The target is ribonuclease VapC: MAVDDIVVDAEPLIAYYWDEAGADTVDDVLEEVETGHRDGAISTVTCTEVEYVCARDDPEQASAYVDRIRNWFTVVDAETVWREAAAFKRDHTVALGDAYTLATAAEWDATAYVGADDDYDDITSVEIERFRQDGV

The starting antibody Fv (each chain numbered sequentially, with heavy and light residues prefixed H: and L: and target residues unprefixed) is: VH: QVQLVQSGAEVKKPGASVKVSCKASGYTFTDYNIHWVRQAPGQGLEWMGRISADSGTTKYAPRLQDRVTMTRDTSTSTVYMELSSLRSEDTAVYYCARLGDRDGDDYWGQGTTVTVSS VL: DVVMTQSPLSLPVTLGQPASISCKSSQSLVLRLGIQLLHWFQQRPGQSPRRLIYKASNRDSGVPDRFSGSGSGTDFTLKISRVEAEDVGVYYCMQMREPPYTFGQGTRLEIK

The two are predicted to dock like this:
């Protein structure tokens, strides 16, 4: 994995699913993964979050979405990174899911592809790319 | 309650401009795109463009792109659509809409009638 | 531009009977990761449009279960299992796969 490769967090994929602000930017990054310009990875914890958030009205459609994500992205089992995730959770104010994304990105020497959350502002050990900015 | 409230009806001459406002309330304004859709009398719906409330970035229908401008003001949670060089064919009801899927609902303004008469 | 073609354009229906509206797109509406940005709207006389179905088959909140959407790729169908008087209006499909986003011509549903 290279620094320009990504580990995708849940928020970009959820925004894409619901056609929210920034979905077009996510589509551009998904094109880069599809065409092989960037490699992509995803934590199994992130897969869980995407599936249950998207399952509100049609769990089968949400499951199919996550199945396609797992075919496009290299799935990184939570077991392989849980100690580093614990370190991120301990050392920073991040949600547990975010800690797994950061730990996976650190393990892969890749960029964490995330949303607008201020909690990422103090992360210096992992390159951060955002699909959406906080409002101005 | 999510609500989109549009400015009132307008009567314009050909060649003028019109600016329609759409004030949003009841949700986090910057999380969603706002679309503009118009409907000429007795006709179907035509998408004009959309603006991201977060970044202010826009996409316009190519046939309107030289005449339409969409802006937003995050401090008032208001979106604006301005259409210039008006023609009689621009006579329509203009709607703003939030069409995102997460809430399981869409929200439309009440519509703004713009009449362009010679 | 993606052309959306509805049929029929006029749909007279007896109360309590089923109704079916076809929508065909000039190109596939499947987005990356299998999402289909095809929506159905209802416009009652004198009102703003209202979405009934999003992403081909998902019913919006408060939409009666007699409405259902199906289809994939280029061929989509809106069904009403038993038409009621309140269903009178014009129905539009809309694609949001590729700008400019486009609507079908509309199907006017009337009670005969």
């Amino acid at each position: 994995m290279a620094v320009d490769d990504i580990v995708v967090d849940a928020e970009p994929l959820i925004a894409y699913y619901w056609d929210e602000a920034g979905a077009d930017t996510v589509d551009d990054v998904l094109e880069e993964v599809e065409t092989g310009h960037r490699d992509g990875a995803i934590s199994t914890v992130t897969c869980t979050e995407v599936e249950y958030v998207c399952a509100r009205d049609d769990p089968e459609q949400a499951s199919a979405y996550v199945d396609r994500i797992r075919n496009w992205f290299t799935v990184v089992d939570a077991e392989t990174v849980w100690r580093e995730a614990a370190a991120f959770k301990r050392d920073h104010t991040v949600a547990l899911g975010d800690a797994y994304t950061l730990a996976t990105a650190a393990e892969w020497d890749a960029t964490a592809y995330v949303g607008a959350d201020d909690d990422y502002d103090d992360i210096t050990s992992v390159e951060i790319e955002r699909f959406r900015q906080d409002g101005v | 309650q999510v609500q989109l409230v549009q400015s009132g009806a307008e009567v314009k001459k050909p060649g003028a401009s019109v600016k329609v406002s759409c004030k949003a309330s009841g949700y986090t304004f910057t999380d969603y795109n706002i679309h503009w859709v118009r409907q000429a009398p007795g006709q179907g719906l035509e998408w004009m463009g959309r603006i991201s409330a977060d970044s202010g970035t826009t996409k316009y229908a190519p046939r309107l792109q030289d005449r339409v401008t969409m802006t937003r003001d995050t401090s008032t949670s208001t979106v604006y659509m301005e259409l210039s060089s008006l023609r009689s064919e621009d006579t329509a009801v203009y709607y703003c809409a939030r069409l995102g899927d997460r809430d399981g609902d869409d929200y439309w303004g009440q519509g703004t009638t713009v009449t362009v008469s010679s | 531009d993606v052309v959306m073609t509805q049929s029929p354009l006029s749909l007279p229906v007896t109360l309590g009977q089923p109704a079916s509206i076809s929508c065909k797109s000039s190109q596939s509406l499947v987005l990356r990761l299998g999402i289909q940005l095809l929506h159905w709207f209802q416009q009652r006389p004198g009102q703003s449009p209202r979405r009934l179905i999003y992403k081909a088959s998902n019913r919006d909140s408060g939409v009666p279960d007699r409405f259902s959407g199906s289809g994939s790729g280029t061929d989509f169908t809106l069904k009403i299992s038993r038409v009621e008087a309140e269903d009178v209006g014009v129905y539009y499909c809309m694609q949001m796969r590729e700008p400019p986003y486009t609507f079908g011509q509309g199907t006017r549903l009337e009670i005969k």

All structures and binding outcomes described here are computational predictions, not measurements.

If the binder acquires L:L33E, the complex is predicted to be far less stable. In the starting design, which remains the reference, this CDR-L1 leucine packs against Y16, L30, Y65, R68, I69 and W72. The mutant cannot be placed reliably, but burying a carboxylate in this largely hydrophobic pocket is probably costly.

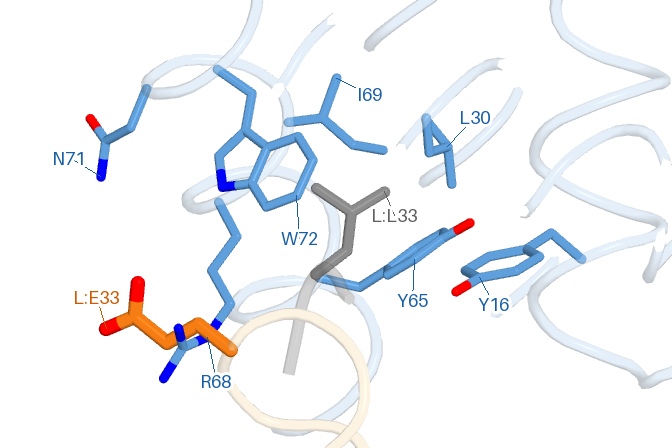
L:L33E laid onto the reference pose near Y16, L30, Y65, R68, I69 and W72, with the old side chain gray, the new one orange and target residues blue. Throughout, dashed lines are the polar contacts of just the one model drawn; the text goes by what most predictions agree on, which may be fewer bonds.

Relative to the reference, L:R32K, L:L33V and L:I35Y together give a much poorer predicted binder, with no dependable pose. The mutations alter the pocket leucine, an arginine that forms salt bridges with D27, E31 and E34, and an isoleucine resting on Y16, Y17 and Y65. Their individual costs cannot be separated here.

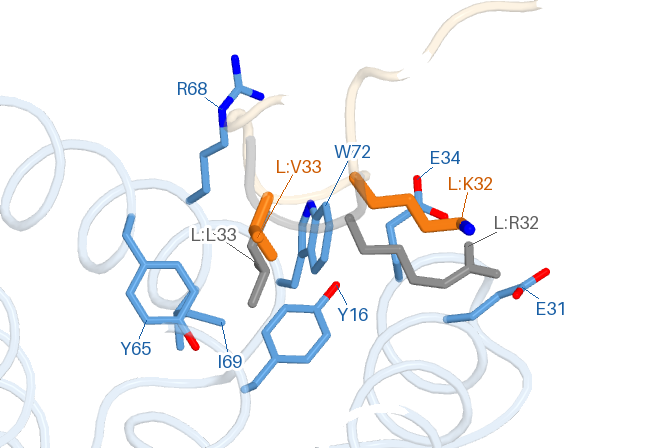
L:L33V and L:R32K near Y16, E31, E34, Y65 and W72.

As a result of H:D54N, predicted affinity is neither gained nor lost. The CDR-H2 aspartate lies against A21, whereas asparagine contacts R132 and hydrogen-bonds to the Q133 backbone. The exchange appears roughly even, and the aspartate stays.

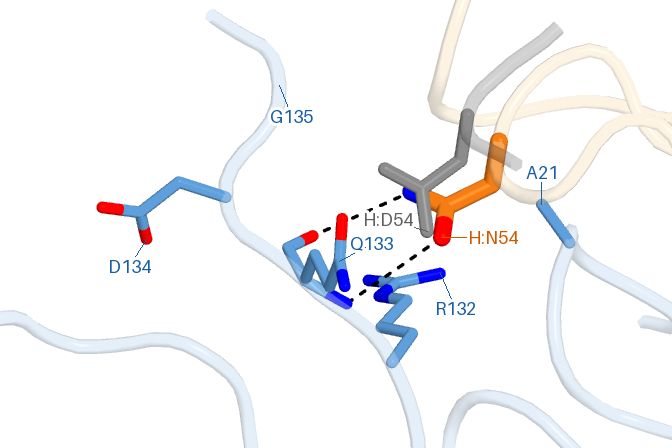
H:D54N near A21, R132, Q133 and D134.

Were the binder to take on H:G104P, L:R32S and L:L33G, the expected result would be a large loss of binding. No reliable pose emerges. Serine lacks the charge and reach of L:R32, glycine has no side chain to fill the pocket, and proline may constrain CDR-H3 where H:G104 only grazes R56. Any of these could contribute.

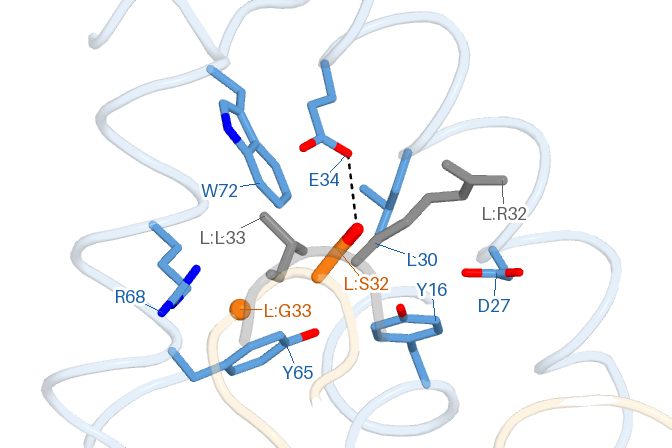
L:R32S and L:L33G near Y16, D27, L30, E34 and W72.

Under L:L33V alone, modelled binding is far worse, and the mutant's placement is uncertain. Valine is hydrophobic but shorter than leucine and branched nearer the backbone, which suggests that the pocket demands reach and shape as well as nonpolar character.

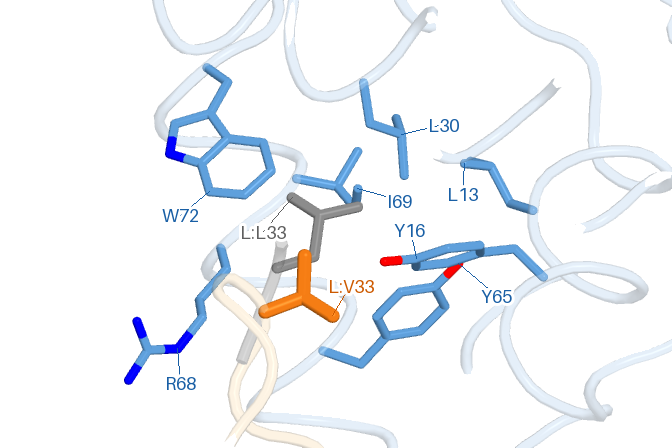
L:L33V near Y16, L30, Y65, I69 and W72.

In the computational screen, L:S57N is predicted to weaken binding. The CDR-L2 serine makes only marginal contact with D58 and Q61, and the mutant yields no trustworthy pose, so the contacts do not explain the loss.

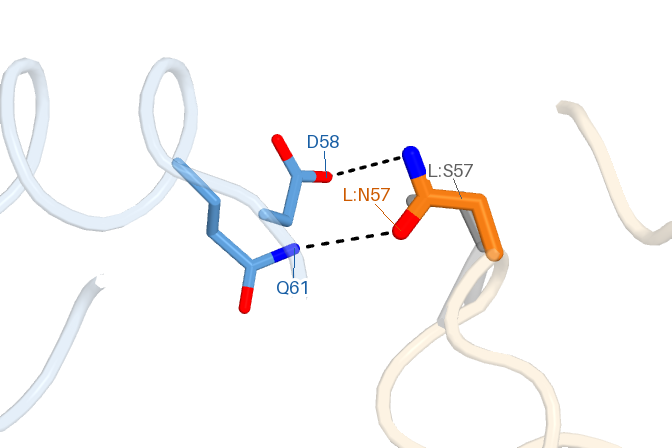
L:S57N near D58 and Q61.

If the binder acquires H:N33Y, the complex is expected to be more stable. The CDR-H1 asparagine merely brushes D19, E20 and A21. Tyrosine packs against E20 and A21 and hydrogen-bonds to both the backbone and side chain of D24, apparently spanning a gap that asparagine leaves open. This mutant becomes the reference.

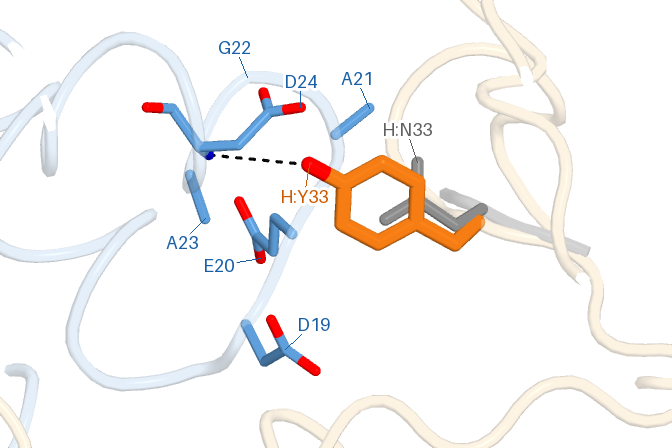
H:N33Y near D19, E20, A21 and D24.

Relative to the new reference, H:D103S gives an equivalent predicted binder. Both side chains only skim R56, so the negative charge at this CDR-H3 position seems to contribute little. The mutation is not retained.

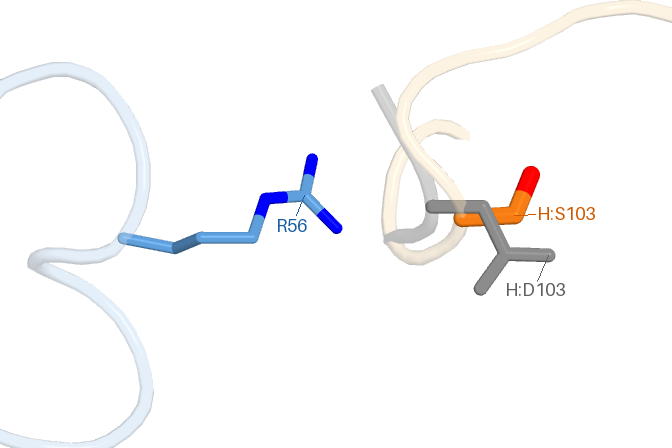
H:D103S near R56.

As a result of H:S52D, L:L31K and L:L33V, predicted affinity is gained. H:D52 turns a glancing contact with A21 into packing and hydrogen-bonds to the G22 backbone, while H:Y33 adds contacts with D19 and A23 but loses its bond to the D24 side chain. L:K31 sits more loosely on Y16 than leucine does, and L:V33 keeps Y65, R68 and W72 but gives up Y16, L30 and I69. Since L:L33V alone is harmful, the other mutations or the earlier H:N33Y probably offset it. All three enter the reference.

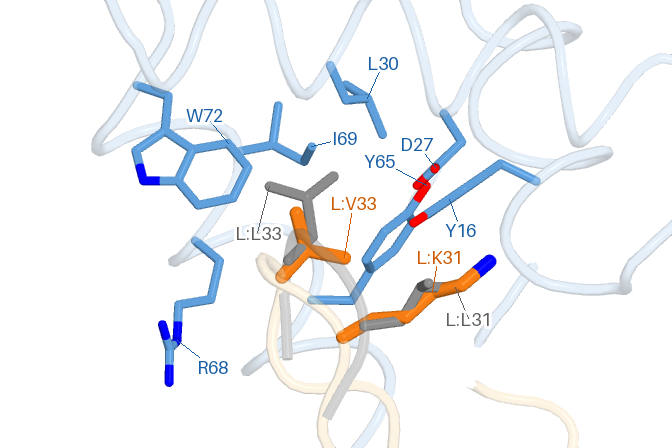
L:L33V and L:L31K near Y16, D27, Y65, R68 and W72.

Were the binder to take on H:D52G, the computed result would be a loss of binding. Glycine forfeits the packing on A21 and the hydrogen bond to G22, and H:Y33 and H:D54 also lose contacts. This suggests that the aspartate, which is kept, helps seat the heavy chain on this target loop.

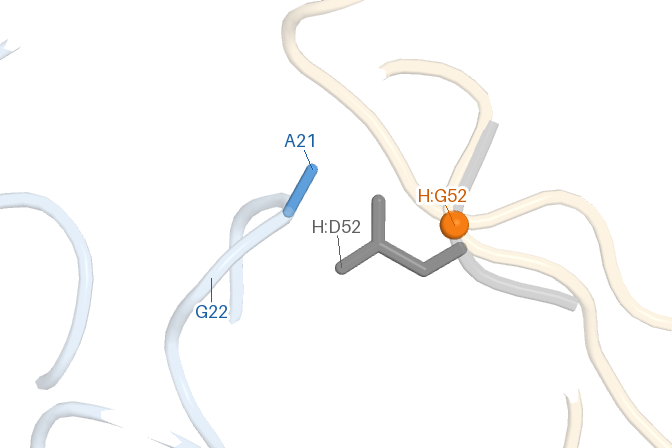
H:D52G near A21 and G22.

Under L:N58H, predicted binding is essentially unaffected. Histidine trades the hydrogen bond to Q61 for packing against D58, while L:S57 loses a bond to Q61 and L:I35 its contact with Y65. The new packing may balance these losses, and the reference is unchanged.

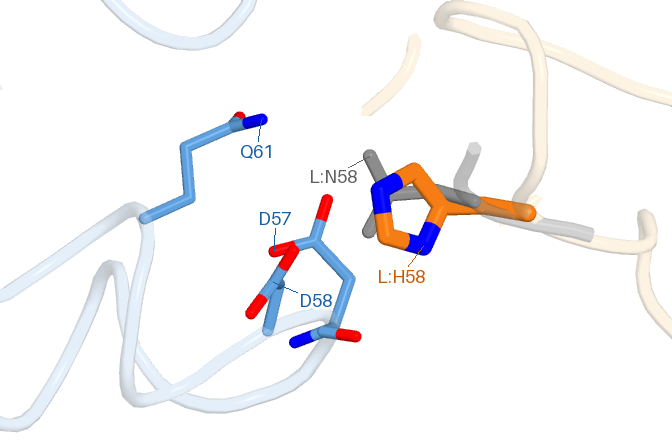
L:N58H near D57, D58 and Q61.

In the screen, L:V33L is predicted to strengthen binding. The restored leucine regains Y16, L30 and I69, and neighbouring L:R32 adds a hydrogen bond from its backbone to Y16. Leucine thus outperforms valine in both backgrounds, probably by filling the pocket more completely, and it is carried forward.

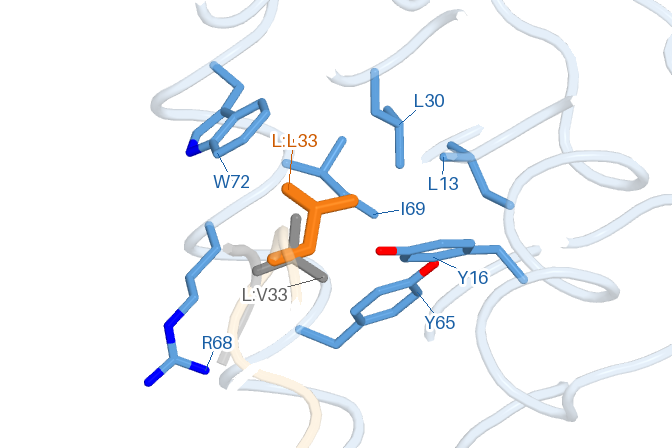
L:V33L near Y16, L30, Y65, I69 and W72.

If the binder acquires H:G104E, the complex is predicted to be less stable. Glutamate packs against R56 and forms a salt bridge with it, where glycine makes almost no contact. However, H:D54 loses its packing on R132 and its hydrogen bond to the D134 backbone. The new ion pair may not repay these losses or the reduced loop flexibility, and glycine stays.

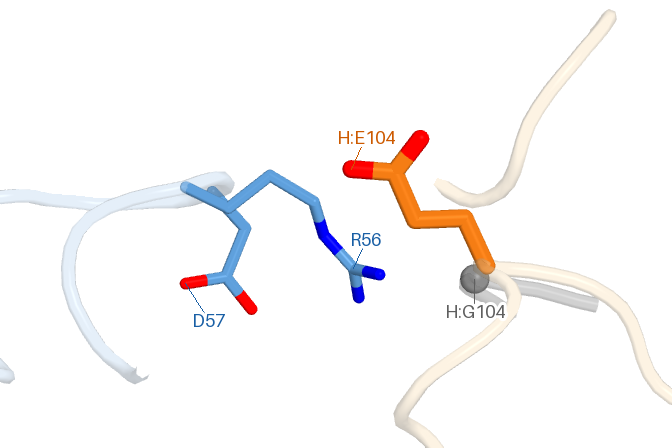
H:G104E near R56 and D57.

Relative to the reference, L:L29V gives a better predicted binder. Neither side chain contacts the target consistently, but L:K55 gains a salt bridge with D57. The effect is presumably indirect, perhaps through the way CDR-L1 packs within the light chain. The mutant becomes the reference.

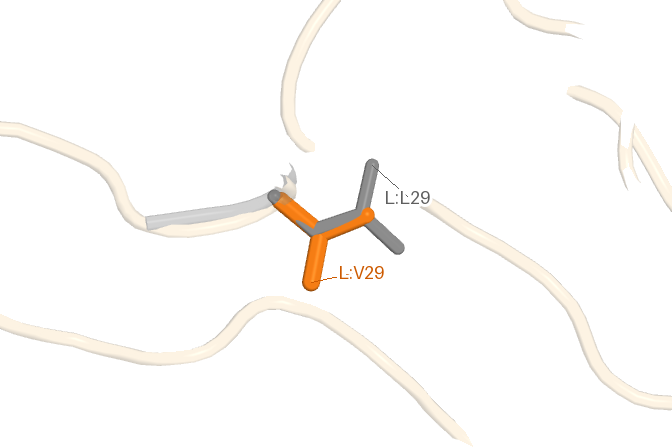
L:L29V, with no target residue close enough to be drawn.

As a result of L:L37A, computed affinity is gained. This position also lacks a persistent target contact before and after mutation. Elsewhere, L:K31 forms a salt bridge with D19, the H:T30 backbone bonds to R132, and H:Y33 recovers its bond to the D24 side chain while losing packing on A23. The smaller residue may let the loops settle differently, and it is retained.

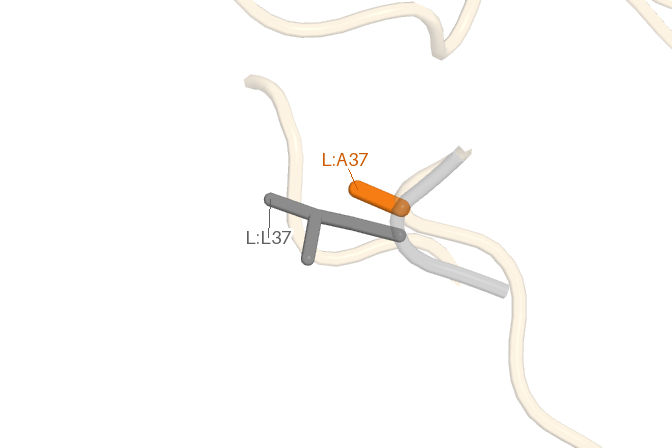
L:L37A, with no target residue near enough to appear.

Were the binder to take on H:R102S, the expected result would be no appreciable change in binding. Serine still lies against W18 and E20 and replaces the E20 salt bridge with a hydrogen bond. It also removes a positive charge near R56, which gains hydrogen bonds from CDR-H3 and L:Y54, although the L:K55 bridge to D57 is lost. These changes appear to cancel, and arginine stays.

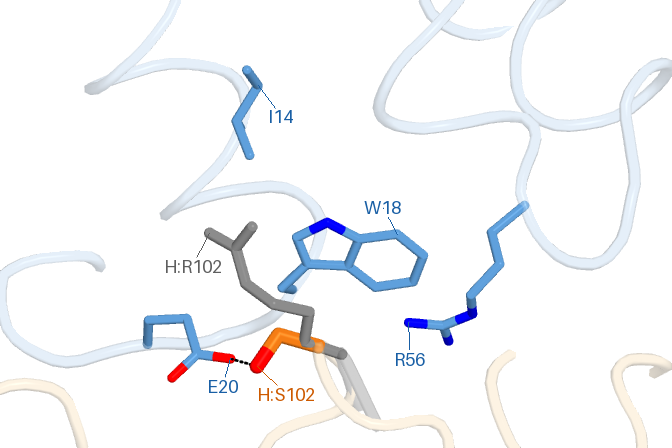
H:R102S near W18, E20 and R56.

Under L:R32S, L:L33Y and L:N58H together, modelled binding is far worse. L:S32 hydrogen-bonds to E34 but loses the salt bridges with D27, E31 and E34 and the arginine's packing. L:Y33 occupies the pocket without packing on Y16, and L:H58 shifts from Q61 to D57 and D58. Because L:N58H alone is neutral in an earlier background, the CDR-L1 mutations are the likelier cause, though neither is isolated. None is kept.

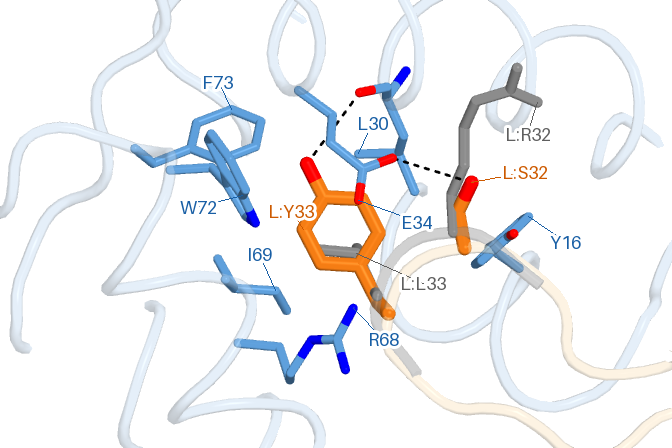
L:L33Y and L:R32S near Y16, L30, E34, R68 and W72.

The best design overall carries H:N33Y, H:S52D, L:L29V, L:L31K and L:L37A, and is predicted to bind far better than the starting Fv: VH: QVQLVQSGAEVKKPGASVKVSCKASGYTFTDYYIHWVRQAPGQGLEWMGRIDADSGTTKYAPRLQDRVTMTRDTSTSTVYMELSSLRSEDTAVYYCARLGDRDGDDYWGQGTTVTVSS VL: DVVMTQSPLSLPVTLGQPASISCKSSQSVVKRLGIQALHWFQQRPGQSPRRLIYKASNRDSGVPDRFSGSGSGTDFTLKISRVEAEDVGVYYCMQMREPPYTFGQGTRLEIK

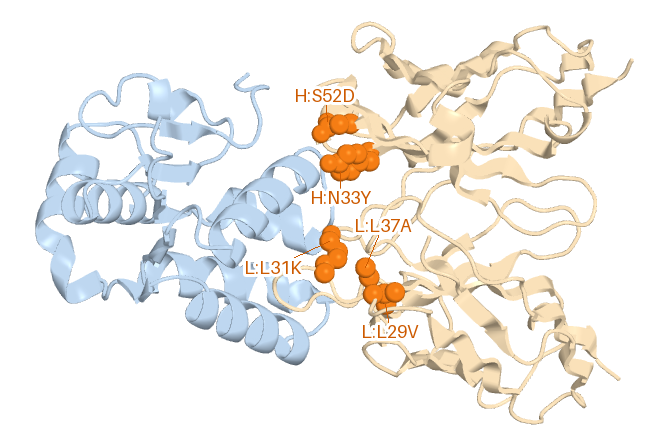
The whole final complex, with the target pale blue, the binder pale orange and side chains that differ from the start as orange spheres.

The predictions favor a binder anchored by leucine at L:33, in the pocket formed by Y16, L30, Y65, R68, I69 and W72. Beside it, the best design keeps arginine at L:32 against D27, E31 and E34 and isoleucine at L:35 against Y16, Y17 and Y65, although neither position is tested alone. Along the stretch from D19 to D24, the predictions favor tyrosine at H:33, which both packs and hydrogen-bonds, and aspartate at H:52, which reaches the G22 backbone. Lysine at L:31 can pair with D19, but its own contribution is unresolved. The smaller valine at L:29 and alanine at L:37 are preferred to leucine, apparently for indirect reasons.

H:54, H:102, H:103 and L:58 tolerate the single mutations tried without predicted gain. The changes to avoid are a shorter or charged residue at L:33, joint replacement of L:R32 and L:L33, glycine at H:52, asparagine at L:57, and glutamate at H:104, where predicted binding falls despite an added salt bridge.